The target is a DUF6221 family protein from Streptomyces.

Target sequence: MSNELVQFLRGRLDEDEQVARRASGRKEGGGSWAFEGTSVRAGDDAPVLRHTWATEGEHITRHDPARVLREVEAKRLIVDRYADLSGEGWKPSAPRVVRLQELRDSVRCLALAYADHPDYRDEWRP

Starting binder sequence: HELLQFIDYLIRLGRQDPDPDQKEIIIMGALAVAFDAEEEGNLAAAALYREIHERLKEVAEEGDDNEEFNALLEELRATAEDVLANQ

This is the structural model for those sequences.
């Protein structure tokens, strides 16, 4: 059995990670942004974005690459636990089936962030 | 009774229009029922539950229609009631 929800989420998380890592550049701290004046700047004071409105700049800065990578890491931990419980190496029991269902519901919630993706399936919606 | 409560839980999941991955979780639940009966030494009950489990797997693989799948879950419940009544 392939777990299509897990495969979907891992693909989306890999993509989010790649975008965040590219935006971080090569320098340590390049993914940690601050909004200063009208600009979004990286940790080494390199410009990321110039001449932006405060509301947009604050949003962009709040969701900087470093934060995205932490979010990806946390989401992967949840997805991986669900995948482990779905797989071989555990004994069928009522408590484990209930726990597996609860984790599936949580993973379905994580997938909502990607509901506009063309491979998203509406039956996953919580 | 805990067994019937668990099977009722599986029936509720089946009524939520499950996708194939959800059906595999429900099928694992049916297998858990058979395992518990076998561990308690009720091999006749375990065999009845295993037959329903195998038919659940076949139906889940063959069709998109959940009606037959849910009928088998109702059969699992009825079988469990008969088993408990004959203890």
């Amino acid at each position: 059995m392939s777990n299509e929800l897990v495969q979907f989420l891992r693909g989306r998380l890999d993509e989010d990670e790649q975008v965040a890592r590219r935006a971080s550049g090569r320098k340590e701290g390049g993914g940690s942004w601050a909004f200063e004046g009208t600009s979004v700047r990286a940790g080494d004071d390199a410009p990321v974005l110039r001449h932006t409105w405060a509301t947009e700049g604050e949003h962009i800065t709040r969701h900087d690459p470093a934060r995205v990578l932490r979010e990806v890491e946390a989401k992967r931990l949840i997805v991986d636990r669900y995948a482990d419980l779905s797989g071989e190496g555990w004994k069928p029991s009522a408590p484990r089936v209930v726990r597996l269902q609860e984790l599936r519901d949580s993973v379905r919630c994580l997938a909502l962030a990607y509901a506009d993706h063309p491979d998203y399936r509406d039956e996953w919606r919580p | 009774h805990e067994l019937l409560q668990f099977i009722d839980y599986l029936i509720r999941l089946g009524r939520q229009d499950p996708d194939p991955d959800q059906k595999e979780i429900i099928i694992m639940g049916a297998l858990a029922v058979a395992f518990d009966a076998e561990e308690e030494g009720n091999l006749a009950a375990a065999a009845l539950y295993r037959e329903i489990h195998e038919r659940l797997k076949e139906v889940a693989e063959e069709g998109d229609d959940n009606e037959e799948f849910n009928a088998l879950l109702e059969e699992l419940r009825a079988t469990a009631e008969d088993v408990l009544a004959n203890q």

Every structure and binding effect described here comes from computation, and none has been measured.

We begin with the starting binder as the running best and make Asp19→Asn and Gly29→Ile. Its loop residue Asp19 forms a salt bridge with the target's Arg104, while Gly29, in helix 2, grazes the target's Val97. Predicted affinity falls sharply, and no reliable pose emerges. Losing the charge could be responsible, as could crowding where glycine left room.

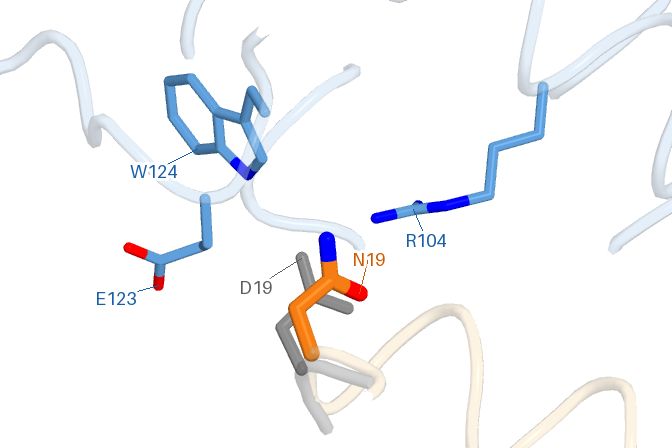
Asp19→Asn, overlaid on the earlier pose near Arg104, Glu123 and Trp124, with the old side chain gray, the new one orange and target residues blue. In every panel, a dashed line is a polar contact in that particular model; the discussion ignores those that don't recur across predictions.

Next we try Phe6→Arg and Tyr9→Trp in helix 1. Phe6 rests on the target's Ala94 and Val97, and Tyr9 on its Val98 and Gln101. There is a steep fall in predicted affinity, with no trustworthy placement. Arginine probably suits this nonpolar patch poorly, and tryptophan may be too large.

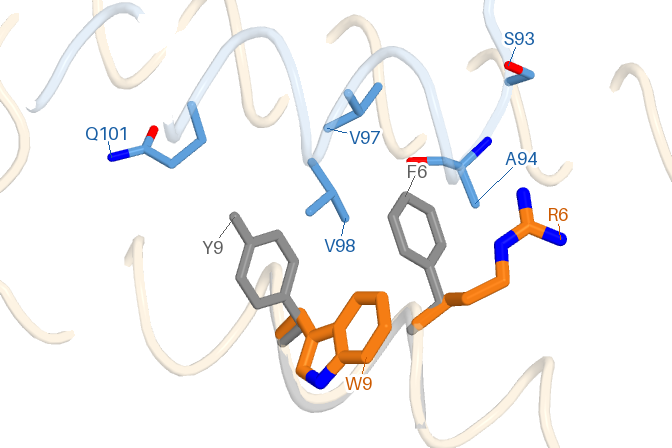
Phe6→Arg and Tyr9→Trp, overlaid on the earlier pose near the target's Ala94, Val97, Val98 and Gln101.

Now take Leu13→Ile and Ala32→Asn. Leu13 lies against the target's Gln101, and Ala32 against its Pro92 and Ser93. Predicted affinity falls a long way. Both replacements keep those partners, but the binder's Asp21 leaves the target's Asn3 and Glu4 for Arg104. Extra bulk at position 32 may be shifting helix 2.

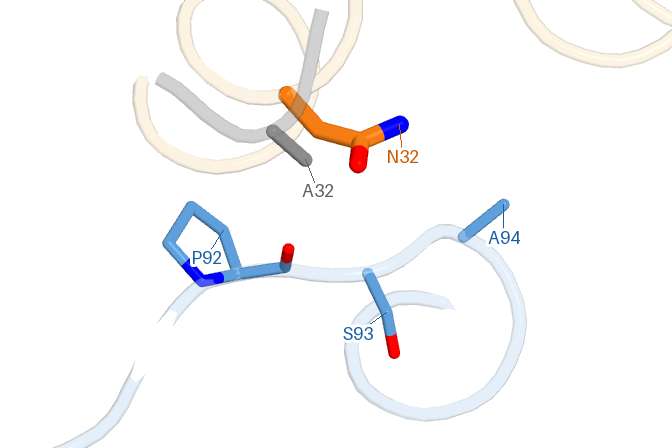
Ala32→Asn beside the target's Pro92, Ser93 and Ala94.

With Gln22→Lys and Glu24→Asp, we change a residue that hydrogen-bonds to the target's Gln101 and Arg104, and another that leans on its Met1. The predicted affinity falls. Both new side chains only brush those partners. Lysine brings positive charge toward an arginine, and aspartate may be too short.

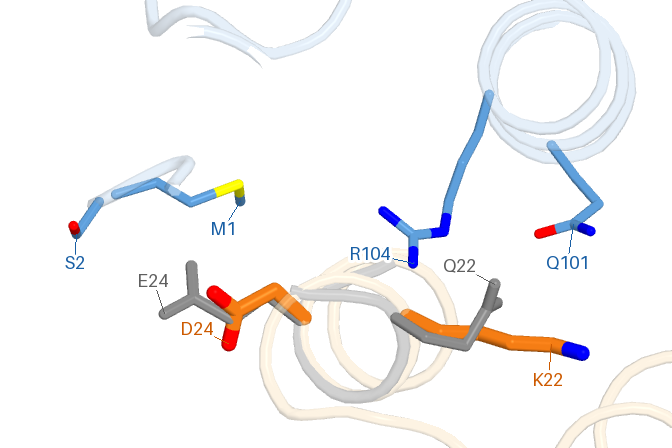
Gln22→Lys and Glu24→Asp with the target's Met1, Ser2, Gln101 and Arg104.

Suppose we pair Phe6→Arg with Glu39→Asp. Phe6 covers the target's Ala94 and Val97, and Glu39 makes a salt bridge with its Lys91. The fall in predicted affinity is large, and the pose is uncertain. Since aspartate keeps the charge, losing the aromatic ring seems the likelier cause.

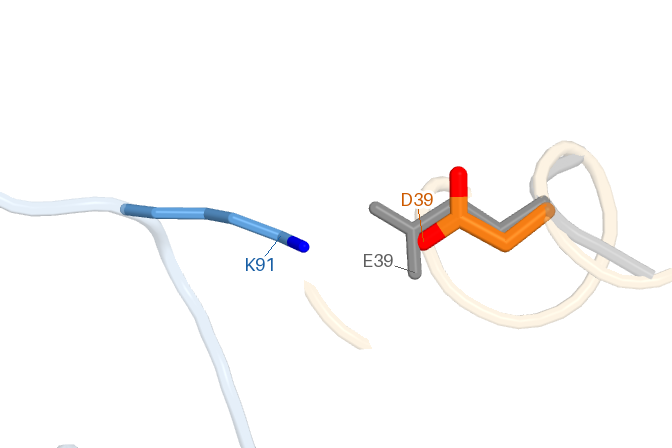
Glu39→Asp, overlaid on the earlier pose near the target's Lys91.

The next design combines Gly29→Ile and Ala32→Val, at small residues facing the target's Val97 and its Pro92 and Ser93, respectively. Predicted affinity falls heavily. No dependable complex appears, perhaps because branched side chains hold helix 2 away from a surface it needs to approach closely.

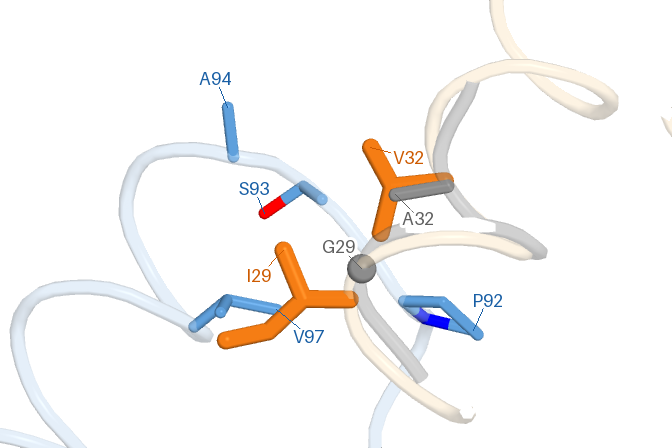
Gly29→Ile and Ala32→Val, overlaid on the earlier pose near the target's Pro92, Ser93, Ala94 and Val97.

Consider Glu24→Arg and Phe35→His. Glu24 touches the target's Met1, and Phe35 lies across its Lys91 and Pro92. Predicted affinity holds about level. Arg24 skims the target's Ser2, and His35 keeps only Pro92, suggesting that neither original side chain is essential. We keep the starting binder.

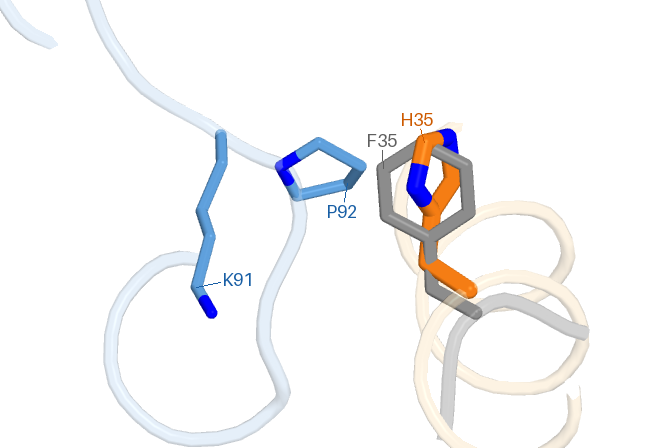
Phe35→His beside the target's Lys91 and Pro92.

Then come Phe6→Val and Leu31→Met, where the original residues meet the target's Ala94 and Val97, and its Pro92, respectively. Predicted affinity falls steeply, leaving no credible pose. Both changes stay nonpolar, so position 6 may need size as well as hydrophobicity.

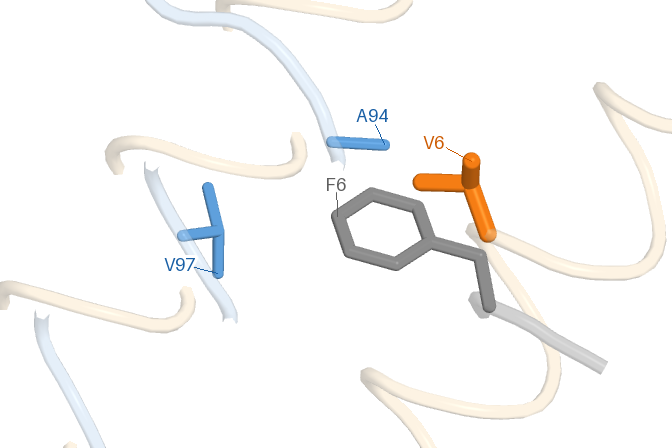
Phe6→Val near the target's Ala94 and Val97.

We combine Phe6→Arg with Leu13→Ala, replacing helix 1 contacts to the target's Ala94, Val97 and Gln101. This brings a large fall in predicted affinity and an unresolved binding position. Charge on the nonpolar patch is again a suspect, and alanine may leave a gap over Gln101.

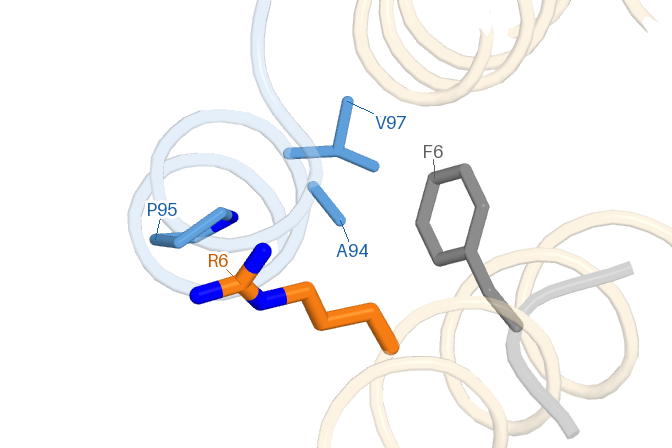
Phe6→Arg near the target's Ala94, Pro95 and Val97.

What about Phe6→Val with Tyr9→Ser? The two rings cover the target's Ala94, Val97, Val98 and Gln101. Predicted affinity falls far below the running best, with no convincing pose. The smaller side chains presumably bury too little of this target helix.

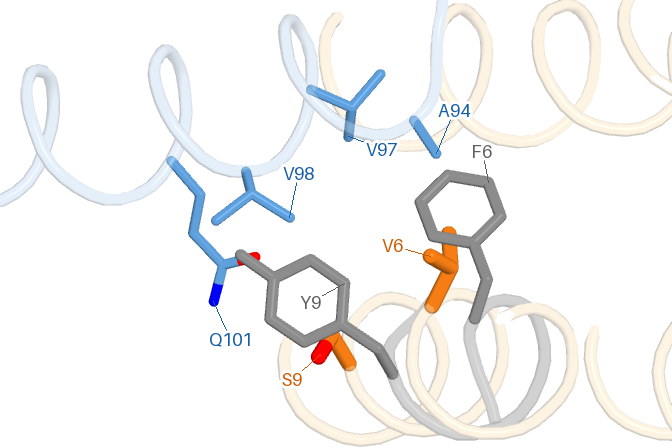
Phe6→Val and Tyr9→Ser near the target's Ala94, Val97, Val98 and Gln101.

Back on helix 2, Glu24→Leu and Phe35→Pro alter the contacts with the target's Met1 and with its Lys91 and Pro92. Here predicted affinity falls. Leu24 still reaches Met1, but Pro35 has no lasting partner. Proline lacks a backbone NH and may also disturb the helix.

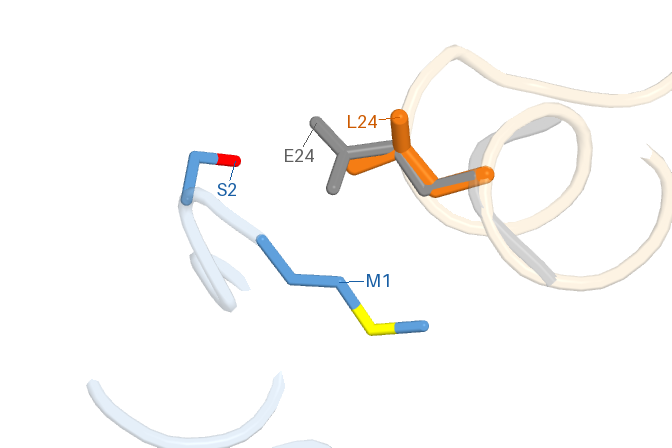
Glu24→Leu beside the target's Met1 and Ser2.

Now we make Pro18→Thr and Phe35→Asn. Pro18 sits in the loop without a regular partner, while Phe35 contacts the target's Lys91 and Pro92. Predicted affinity rises, and this design becomes the running best. Asn35 stays against Lys91 and hydrogen-bonds to the Pro92 backbone. Thr18 brushes the target's Glu123, and the binder's Asp19 no longer sits close to that like charge. Either the new bond or reduced repulsion could help.

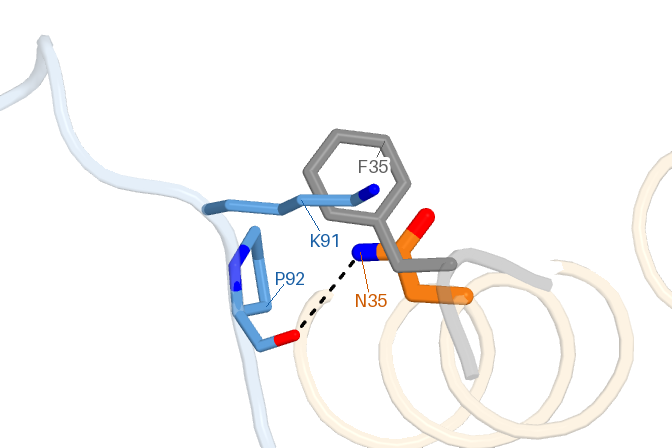
Phe35→Asn beside the target's Lys91 and Pro92.

Keeping both changes, we add Met28→Ser and Leu31→Phe. Met28 spans the target's Pro92, Val97 and Leu100, and Leu31 also meets Pro92. Predicted affinity falls. Phe31 retains Pro92, but Ser28 makes only glancing contacts, and the binder's Asn35 loses its hydrogen bond. Serine probably leaves unfilled the space methionine occupied.

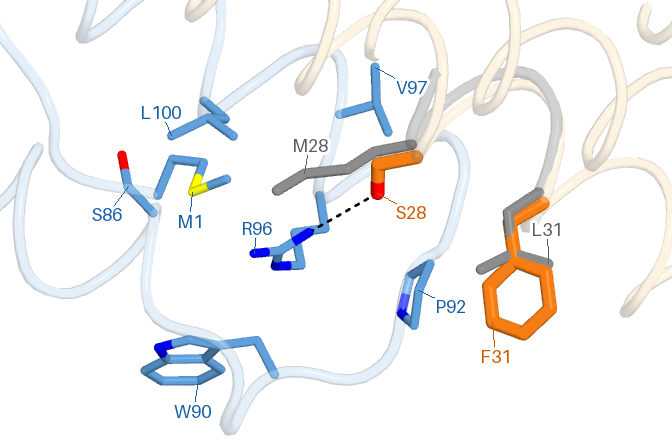
Met28→Ser and Leu31→Phe near the target's Trp90, Pro92, Arg96, Val97 and Leu100.

Our next pair is Gln16→Arg and Leu31→Glu. The loop's Gln16 has no consistent partner, and Leu31 rests on the target's Pro92. We get a rise in predicted affinity and carry both changes into the running best. Arg16 forms a salt bridge with the target's Asp105, despite its nearby Arg108, and Glu31 still touches Pro92. The binder's Asp21 also gains hydrogen bonds to the target's Ser2. The salt bridge is a plausible contributor, though its effect is not isolated.

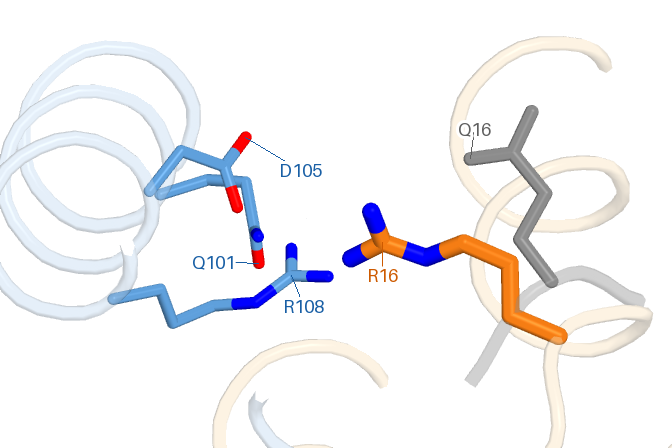
Gln16→Arg with the target's Gln101, Asp105 and Arg108.

From there we try Ala32→Val and Asn35→Arg. Ala32 adjoins the target's Pro92 and Ser93, while Asn35 touches its Lys91 and bonds to the Pro92 backbone. Predicted affinity falls. Val32 additionally reaches the target's Ala94, but Arg35 keeps only a packing contact with Pro92. Crowding, the lost bond or positive charge near Lys91 could each contribute.

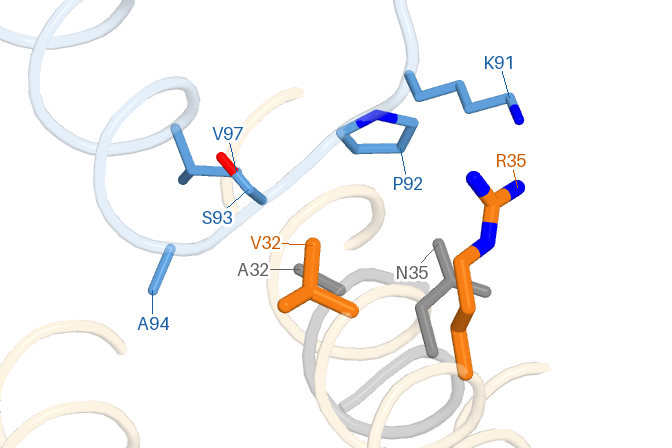
Ala32→Val and Asn35→Arg near the target's Lys91, Pro92, Ser93 and Ala94.

Leu13→Ala and Ala32→Leu exchange a larger residue on the target's Gln101 and a smaller one on its Pro92 and Ser93. Predicted affinity falls dramatically, and the binder cannot be placed with confidence. The exchange may open a gap at one site while overfilling the other.

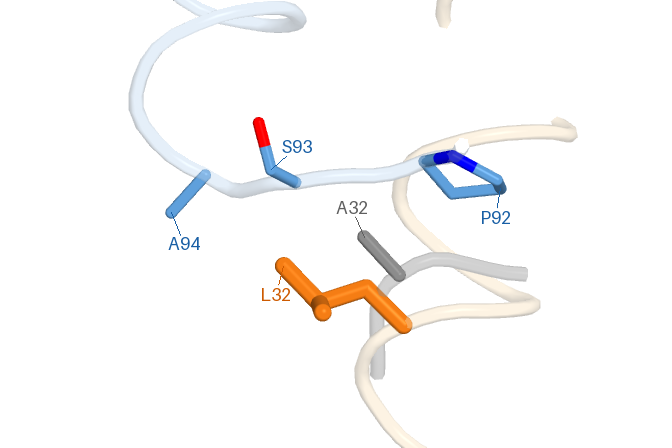
Ala32→Leu near the target's Pro92, Ser93 and Ala94.

Take Asp19→Met and Ala32→Met, at the salt bridge to the target's Arg104 and the close contact with its Pro92 and Ser93. A large fall in predicted affinity follows. Met19 lies on the target's Arg121, Glu123 and Trp124, and Met32 extends to Ala94, but helix 1 loses some packing. The added contacts apparently cannot offset the altered fit, even with the binder's Asp17 now pairing with Arg104.

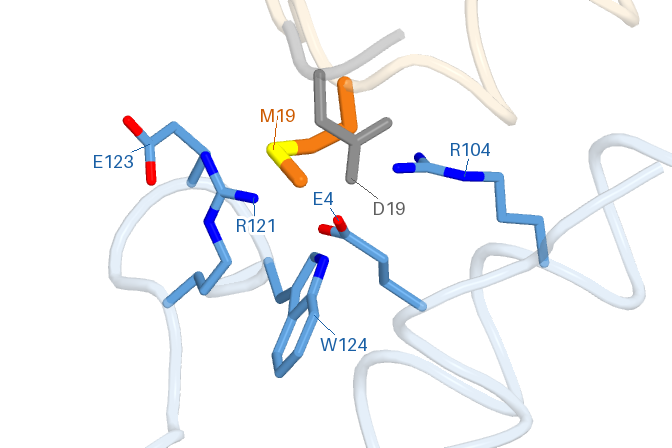
Asp19→Met among the target's Arg104, Arg121, Glu123 and Trp124.

Now consider Arg16→His and Met28→Ile. Arg16 pairs with the target's Asp105, and in the running best Met28 rests on its Trp90 and Pro92. Predicted affinity falls. His16 finds no stable partner, while Ile28 trades Trp90 for the target's Arg96 and Val97. Histidine, shorter and mostly neutral, likely cannot replace arginine, and isoleucine may lack methionine's reach.

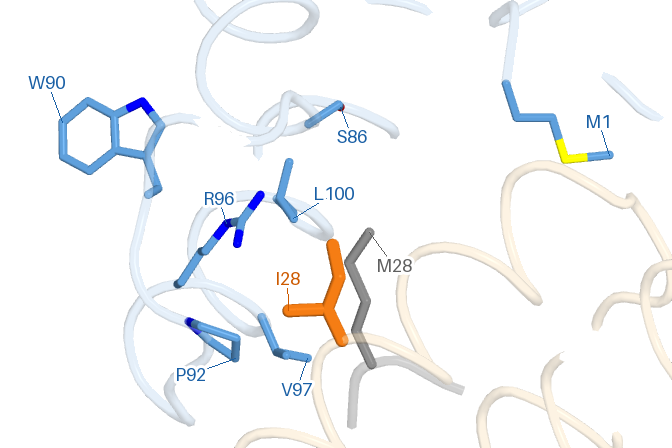
Met28→Ile near the target's Trp90, Pro92, Arg96 and Val97.

We turn to Tyr9→Leu and Asp21→Asn. Tyr9 covers the target's Val98 and Gln101, while Asp21 hydrogen-bonds to the backbone of its Ser2, Asn3 and Glu4. The result is a fall in predicted affinity. Leu9 hardly reaches Val98, and Asn21 loses those bonds. A carboxylate probably suits the backbone NH groups at the start of a target helix better than a neutral amide does.

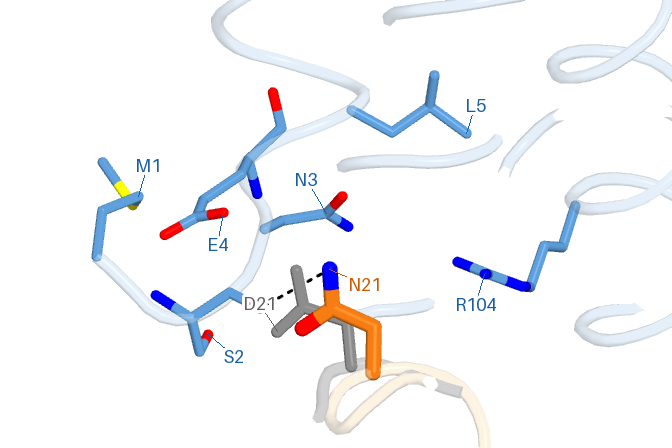
Asp21→Asn near the target's Met1, Ser2, Asn3 and Glu4.

The best design overall carries Gln16→Arg, Pro18→Thr, Leu31→Glu and Phe35→Asn. It has a confidently modelled interface and higher predicted affinity than the start.

Its sequence is: HELLQFIDYLIRLGRRDTDPDQKEIIIMGAEAVANDAEEEGNLAAAALYREIHERLKEVAEEGDDNEEFNALLEELRATAEDVLANQ

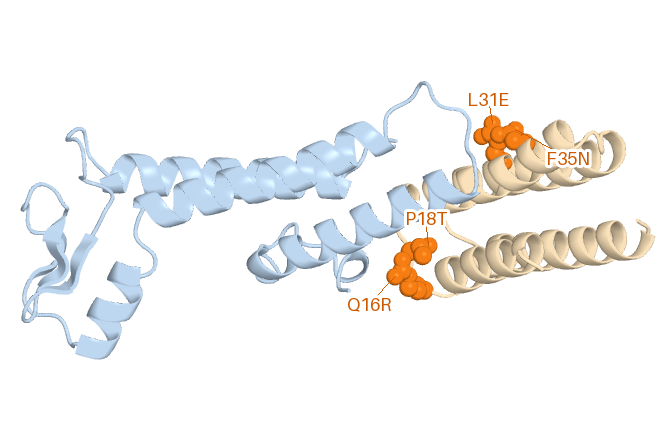
The whole final complex, with the target pale blue, the binder pale orange and the changed side chains as orange spheres.

So what does this target want? Every change came in a pair, so individual preferences remain inferences. The predictions favor large side chains on helix 1, with Phe6, Tyr9 and Leu13 covering the target's surface from Ala94 to Gln101. On helix 2, they favor nonpolar Ile25 against the target's Leu100, flexible Met28 against its Trp90 and Pro92, and small residues at 29 and 32.

Around that core, they favor matched polar partners: the binder's Arg16 for the target's Asp105, Asp19 for Arg104, Asp21 for the N-terminal backbone, Gln22 for Gln101, Asn35 for the Pro92 backbone and Glu39 for Lys91. Binder positions 24 and 31 appear more tolerant. The predictions argue against shrinking or charging Phe6, enlarging Gly29 or Ala32, neutralizing Asp19 or Asp21, and putting proline at 35.